# Minibinder interface on Bacteroidota restriction endonuclease subunit R

The binder covers a largely hydrophobic surface of restriction endonuclease subunit R from Bacteroidota, with glutamates on one side and a strand rich in basic residues on the other. The target sequence may be a single domain of the protein. All structures and binding effects described here are computed, with none measured.

Target: MIEIDFEAYFPRLKFAKRGGKNCVFDPVRRRYVAAEKEELVRQVLLLHFTEGLHYPKAKMAVEKMITVNGLKRRFDVLVYDPDTKPFLLVECKAPDVKITEAVFRQIAAYNLPLKVPYLLVTNGVVSYCCRMDYGEEDFHFVEALPEYPK

Starting minibinder, 68 residues: SKKALRKMIKKRLLLWELVPEVVDNLEAENEDDEEEVTRSYPKGLKKAMKKYKKLAAEIDASDDDDDN

In silico complex, binder last:
């Protein structure tokens, strides 16, 4: 389990009411989206990525379908490396959705064929991150999110 | 430590439970569009974060590591 300082970035969210609905600004998609709990977890995480870890905003995608090794997958957030190859795959859950090590292991095993180096799963309360080891078809928990590769 | 982890989890659950206070203040101020100078989302968010900091400090100060 890794540490992400959700409390530090929550106050940087941009809320607005649009068409009678509560919304939050998504700086990656450059639009307001419905301010549901899972979305707010995602948006705080995007702020941590861009402002705390300095991941380039231009190298991020939100809710995008990709095909990798003949497999179609939709992901909550994908961070690309400087060569525009998938680097970090992210799944966000609402805060009331329990995440255990066992649940994380199932998600990691499901995503091994995509050959993305890192996986993060979070609900805004607890977070798990692993480095994928494609040589052994296995993964290893990490203690922190990776630095953005040069 | 297990104590520090439980306090962290409790504070984060508190953080997310304050979302309605942010959006309720936003809704109230946005429905009164007659004053362009008064924008709701910075005020509602500031109020929620002030409440969070107070309650989070109470969680940090709590003595819940003594199980008898």

Each design is compared with its parent, the best design up to that point.

## Helix contacts around the target's Phe10

Leu13Phe + Val22Asp scores below the parent, which is the starting sequence. Binder Phe13 keeps the leucine's contact with target Val125 and adds Pro95, while Asp22 gives up the valine's contact with target Phe15. Placing a charge near that ring may be the cost, but the two changes are not separated.

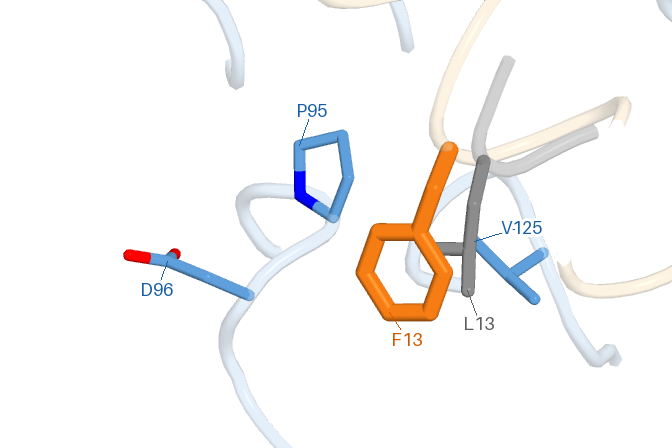
Leu13Phe beside target Pro95, Asp96 and Val125, with the old side chain gray, the new one orange and target residues blue. Only one of the repeated predictions is pictured each time, with dashes for its possible hydrogen bonds; only those that persist from model to model count as bonds in the text.

Met49Trp + Tyr52Phe underperforms in silico and is dropped. Binder position 49 still meets target Pro11 but trades Phe10 for Glu7. Phe52 lies against target Glu7 without the hydroxyl that hydrogen bonds to it in the parent. Either loss could matter.

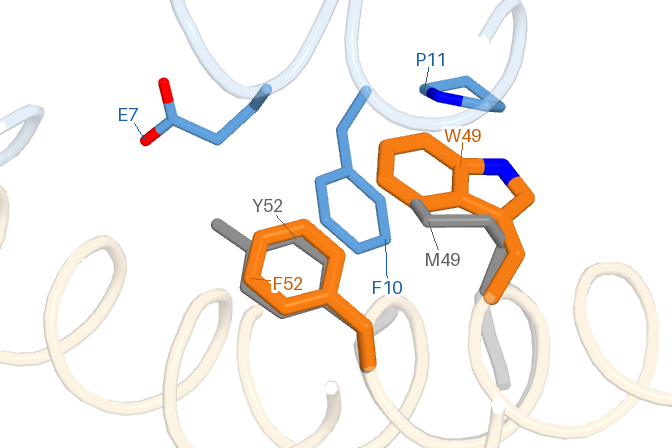
Met49Trp + Tyr52Phe with target Glu7, Phe10 and Pro11.

With Arg12Lys + Leu15Ala, predicted affinity decreases sharply. The lysine preserves the salt bridges to target Glu3 and Glu7, but loses the arginine's contact with Phe6 and its hydrogen bond to the Val125 backbone. The alanine reaches only target Phe10, where leucine also covers Phe6 and Glu7. Keeping the charge apparently cannot make up for thinner packing and lost hydrogen bonding.

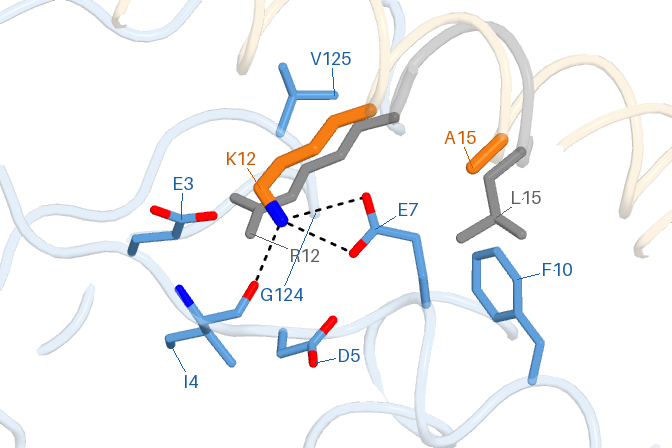
Arg12Lys + Leu15Ala among target Glu3, Ile4, Glu7, Phe10 and Val125.

Trp16Glu + Leu26Tyr scores far below the parent, and the binder can no longer be placed reliably. In the parent, Trp16 nestles among target Phe10, Leu40, Val41, Val44 and Pro95 and hydrogen bonds to the Gly124 backbone. A carboxylate probably suits this nonpolar pocket poorly, though Tyr26 may contribute too.

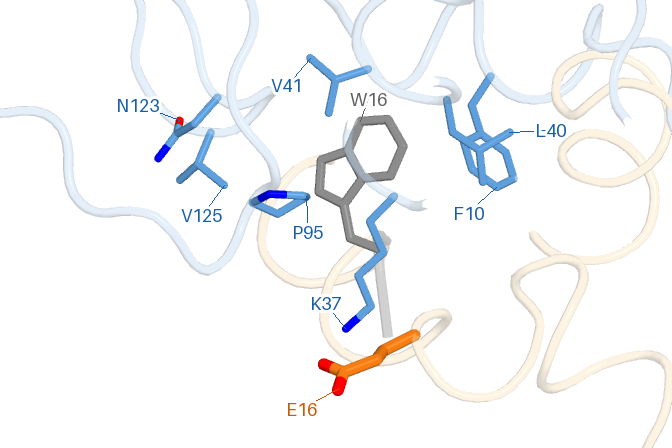
Trp16Glu laid onto the parent's pose, with target Phe10, Leu40, Val41 and Pro95.

Lys46Ala leaves predicted affinity about the same and is not adopted. Neither side chain makes lasting contact with the target from this spot on the binder's second helix.

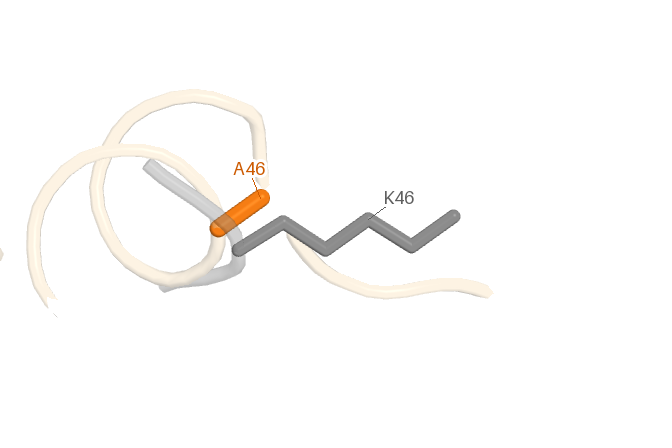
Lys46Ala, with no target residue near enough to draw.

Leu15His is strongly disfavored by the calculation. Histidine still touches target Glu7 and Phe10 but misses Phe6, and neighboring binder Trp16 loses target Phe10 and Val44. This single change suggests that a flat, polar ring cannot reproduce the leucine's fit.

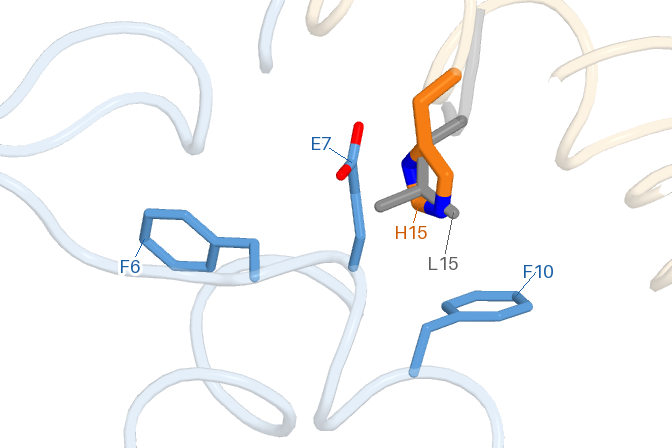
Leu15His beside target Phe6, Glu7 and Phe10.

## The connecting loop and flanking helices

Leu26Trp is far inferior by the score. The binder's loop leucine rests on target Phe15 and Ala16, whereas tryptophan moves to Lys17, with a backbone hydrogen bond there. Binder Trp16 also loses target Val44, and binder Val19 loses target Leu40, so the bulkier ring may disturb the seating of the first helix.

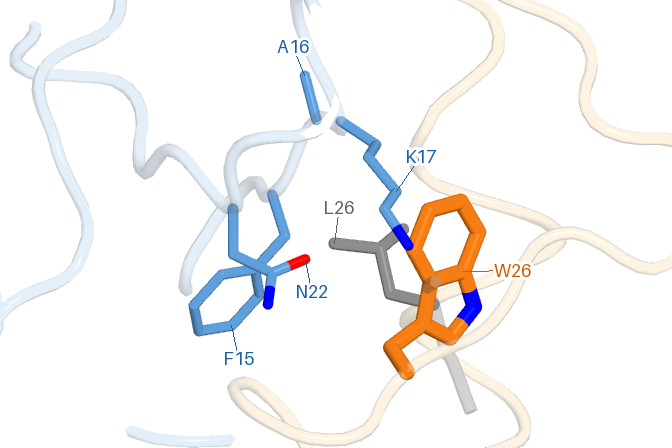
Leu26Trp with target Phe15, Ala16, Lys17 and Asn22.

For Asn30Gly + Met49Lys, predicted affinity decreases greatly. Binder position 30 has no stable target contact in either form. Lys49 abandons the methionine's contacts with target Phe10 and Pro11, and binder Tyr52 loses its hydrogen bond to target Glu7. Lost hydrophobic cover is a plausible cause, although glycine could also loosen the loop.

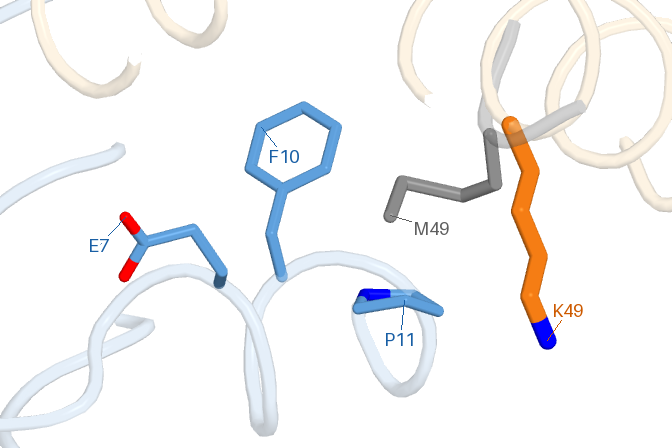
Met49Lys near target Glu7, Phe10 and Pro11.

Leu15Trp + Tyr52Arg underperforms by a wide margin in silico. Binder Arg52 forms a salt bridge with target Glu7, but binder Arg12 loses its own, so the bridge merely changes hands. Trp15, like alanine and histidine there, misses target Phe6. This fits a preference for leucine's shape, without isolating it.

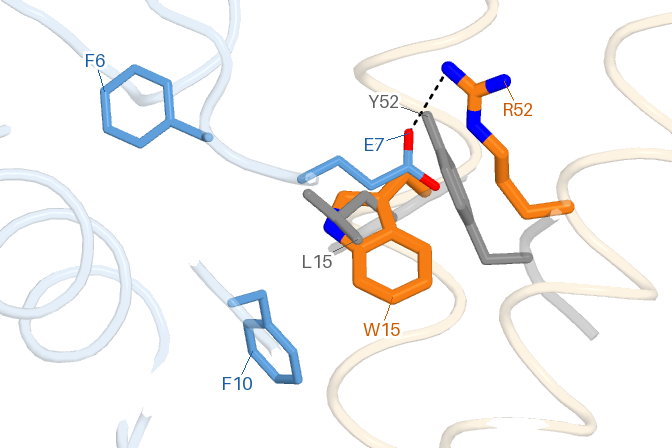
Leu15Trp + Tyr52Arg with target Phe6, Glu7 and Phe10.

Leu45Phe scores far below the parent, still the starting sequence. Both side chains touch target Phe10 and Pro11 from the second helix, so their own contacts do not explain the drop. On the first helix, Arg12 loses its bridge to target Glu7, Leu15 loses target Phe6 and Trp16 loses target Val44, perhaps through crowding by the larger ring.

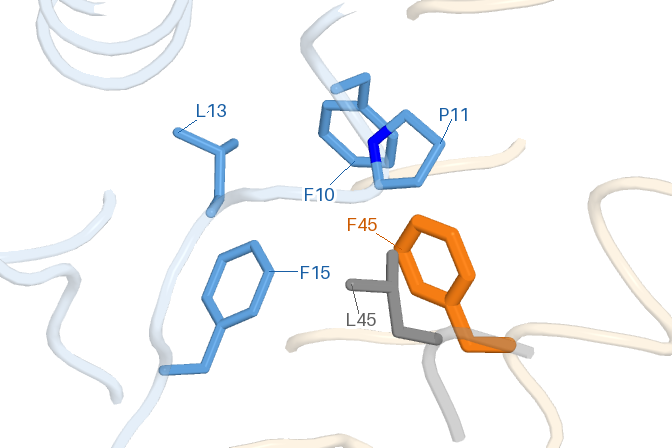
Leu45Phe beside target Phe10, Pro11, Leu13 and Phe15.

## The C-terminal part of the first helix

Pro20Phe + Val22Ala scores above the parent and takes its place. Proline has no steady partner, while phenylalanine reaches target Lys37, Leu40 and Pro95, at the rim of the pocket holding binder Trp16. Ala22 lets go of target Phe15. The pose shifts, and binder Arg12 loses its bridge to target Glu7 along with its links to Ile4 and Phe6. The added aromatic packing likely outweighs these losses, though Pro20Phe is not tested alone.

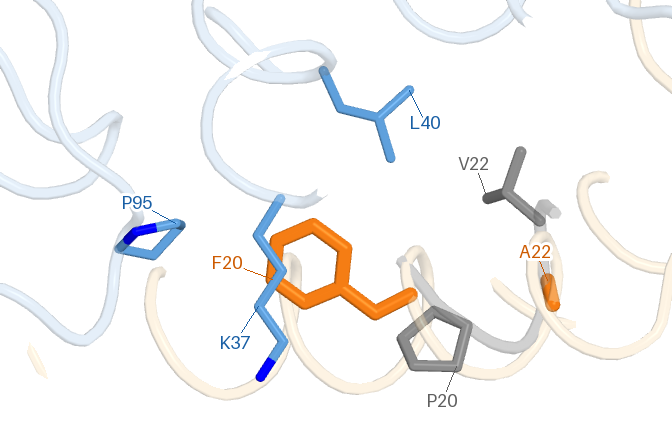
Pro20Phe + Val22Ala with target Lys37, Leu40 and Pro95, the old binder laid onto the new pose.

## Along the target's strand

Glu36Thr scores about level with the new parent and is not kept. The glutamate, on the binder's second helix, has no persistent target contact, and threonine only grazes target Arg18, so little is exchanged.

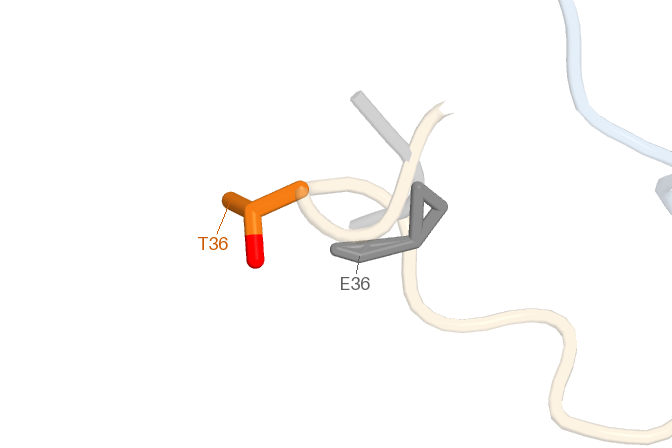
Glu36Thr, the old binder laid onto the new pose, with no target residue close enough to draw.

Glu35Tyr is neither favored nor disfavored by the calculation, and the parent stays. A glancing contact with target Tyr32 gives way to equally light ones with Lys17 and Arg18, probably burying little of the new ring.

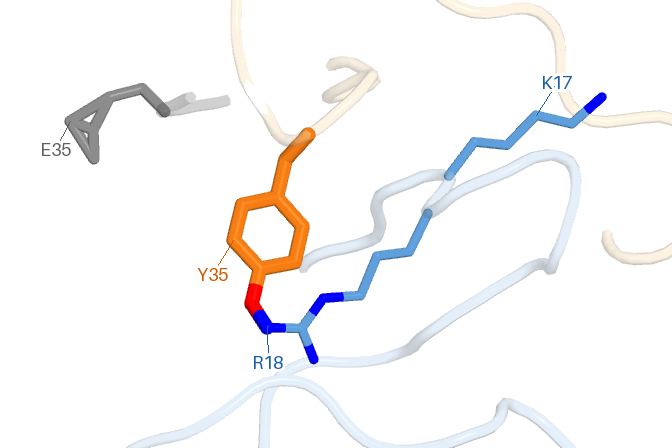
Glu35Tyr near target Lys17 and Arg18, the old binder laid onto the new pose.

With Tyr41Phe, predicted affinity is essentially unchanged, and tyrosine is retained. The ring trades target Pro11 for Phe15, while binder Leu13 picks up target Pro95. One nonpolar contact seems to stand in for another.

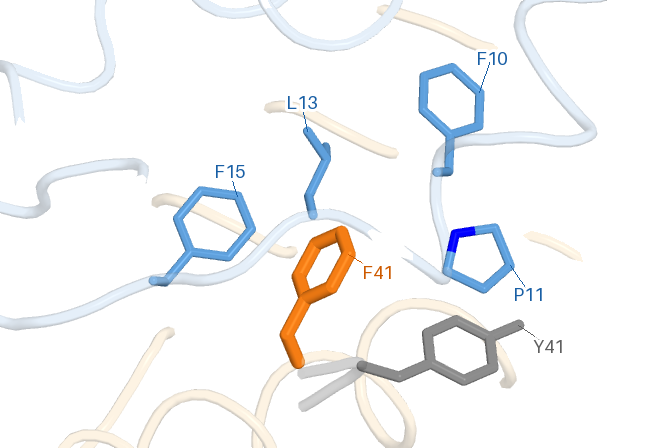
Tyr41Phe among target Phe10, Pro11, Leu13 and Phe15.

Glu27Phe performs much like the parent in silico and is set aside. The binder's loop glutamate has no regular partner, whereas phenylalanine lies across target Phe15, Ala16, Lys17 and Asn22. Binder Glu36 gains a salt bridge to target Arg18, and binder Leu26 loses its backbone hydrogen bond to target Lys17. The contacts do not readily explain why so much new packing brings no gain.

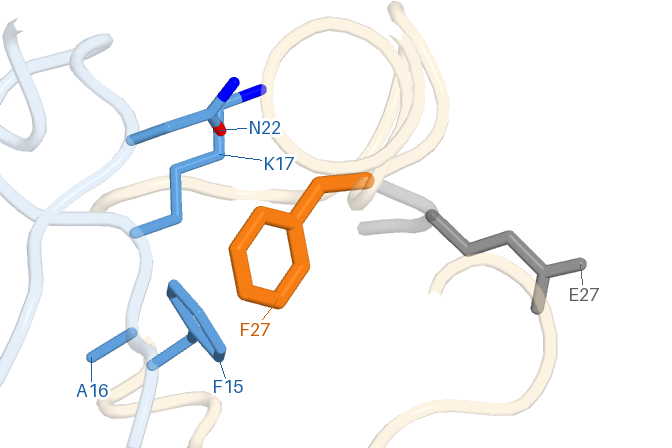
Glu27Phe with target Phe15, Ala16, Lys17 and Asn22.

Pro42Arg outperforms the parent in silico and is carried forward. Proline contacts target Phe15, while arginine only brushes Pro11, so the benefit is probably indirect. Proline lacks a backbone amide hydrogen, and replacing it may let the second helix settle. Binder Leu13, Trp16 and Glu31 gain target Pro95, Val44 and Lys17 respectively, although binder Val23, Tyr41 and Leu45 give up some packing.

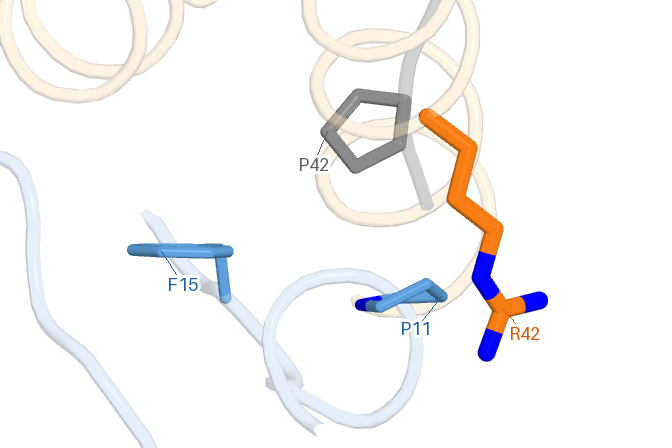
Pro42Arg beside target Pro11 and Phe15.

Ala22Val + Ser40Asn is comparable to the parent by the score and is not adopted. Neither position holds the target before or after. Elsewhere, binder Val23 regains target Leu40, and binder Arg42 hydrogen bonds to the target's Pro11 backbone. Since restoring valine has little apparent effect, the earlier gain more likely comes from Phe20 than from Ala22.

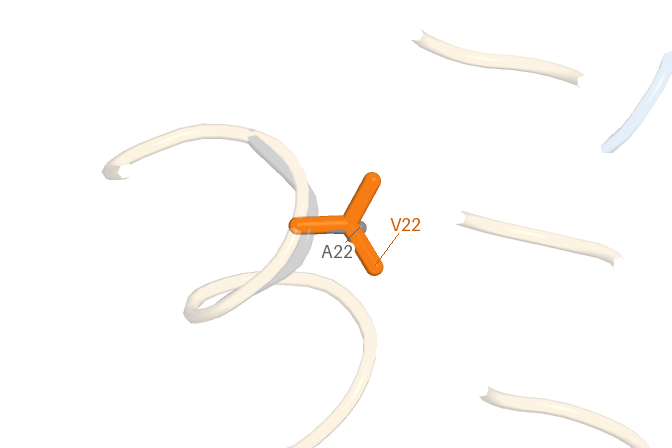
Ala22Val, with no target residue within drawing range.

## The whole interface

The best design carries Pro20Phe + Val22Ala + Pro42Arg. It scores far above the start, and its interface is predicted with confidence.

Final sequence: SKKALRKMIKKRLLLWELVFEAVDNLEAENEDDEEEVTRSYRKGLKKAMKKYKKLAAEIDASDDDDDN

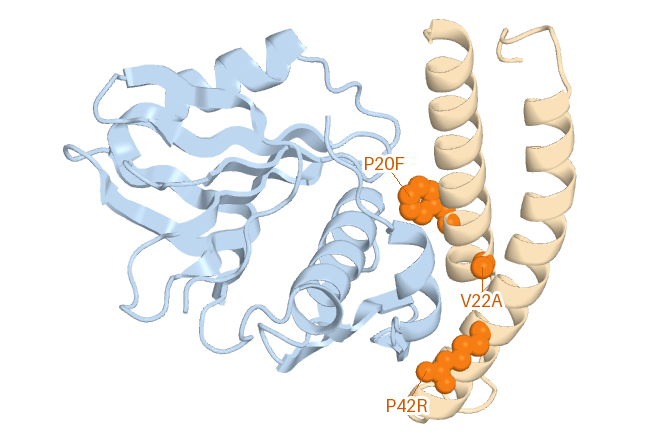
The final complex, with the target pale blue, the binder pale orange and side chains that differ from the start as orange spheres.

The predictions favor a first helix with a closely fitted hydrophobic face. Binder Trp16 fills the pocket and hydrogen bonds to target Gly124, Leu15 lies on target Phe10, and Phe20 extends the cover over target Leu40 and Pro95. Binder Arg12 pairs with target Glu3 and bonds to the Val125 backbone, while its bridge to Glu7 appears dispensable.

Beyond that helix, the predictions favor medium-sized nonpolar side chains: leucine at binder positions 26 and 45 and, on the evidence of paired changes only, methionine at 49. Arginine is preferred to proline at 42. In the final model, binder Glu34, Thr38 and Tyr41 add polar links to target Arg18 and the backbones of Phe15 and Phe10, respectively.

The calculation disfavors designs that put charged or polar groups on the hydrophobic face, or large rings in place of the leucines at binder positions 15, 26 and 45. The changes tried at binder positions 27, 35, 36, 41 and 46 make little difference, even when they add contacts.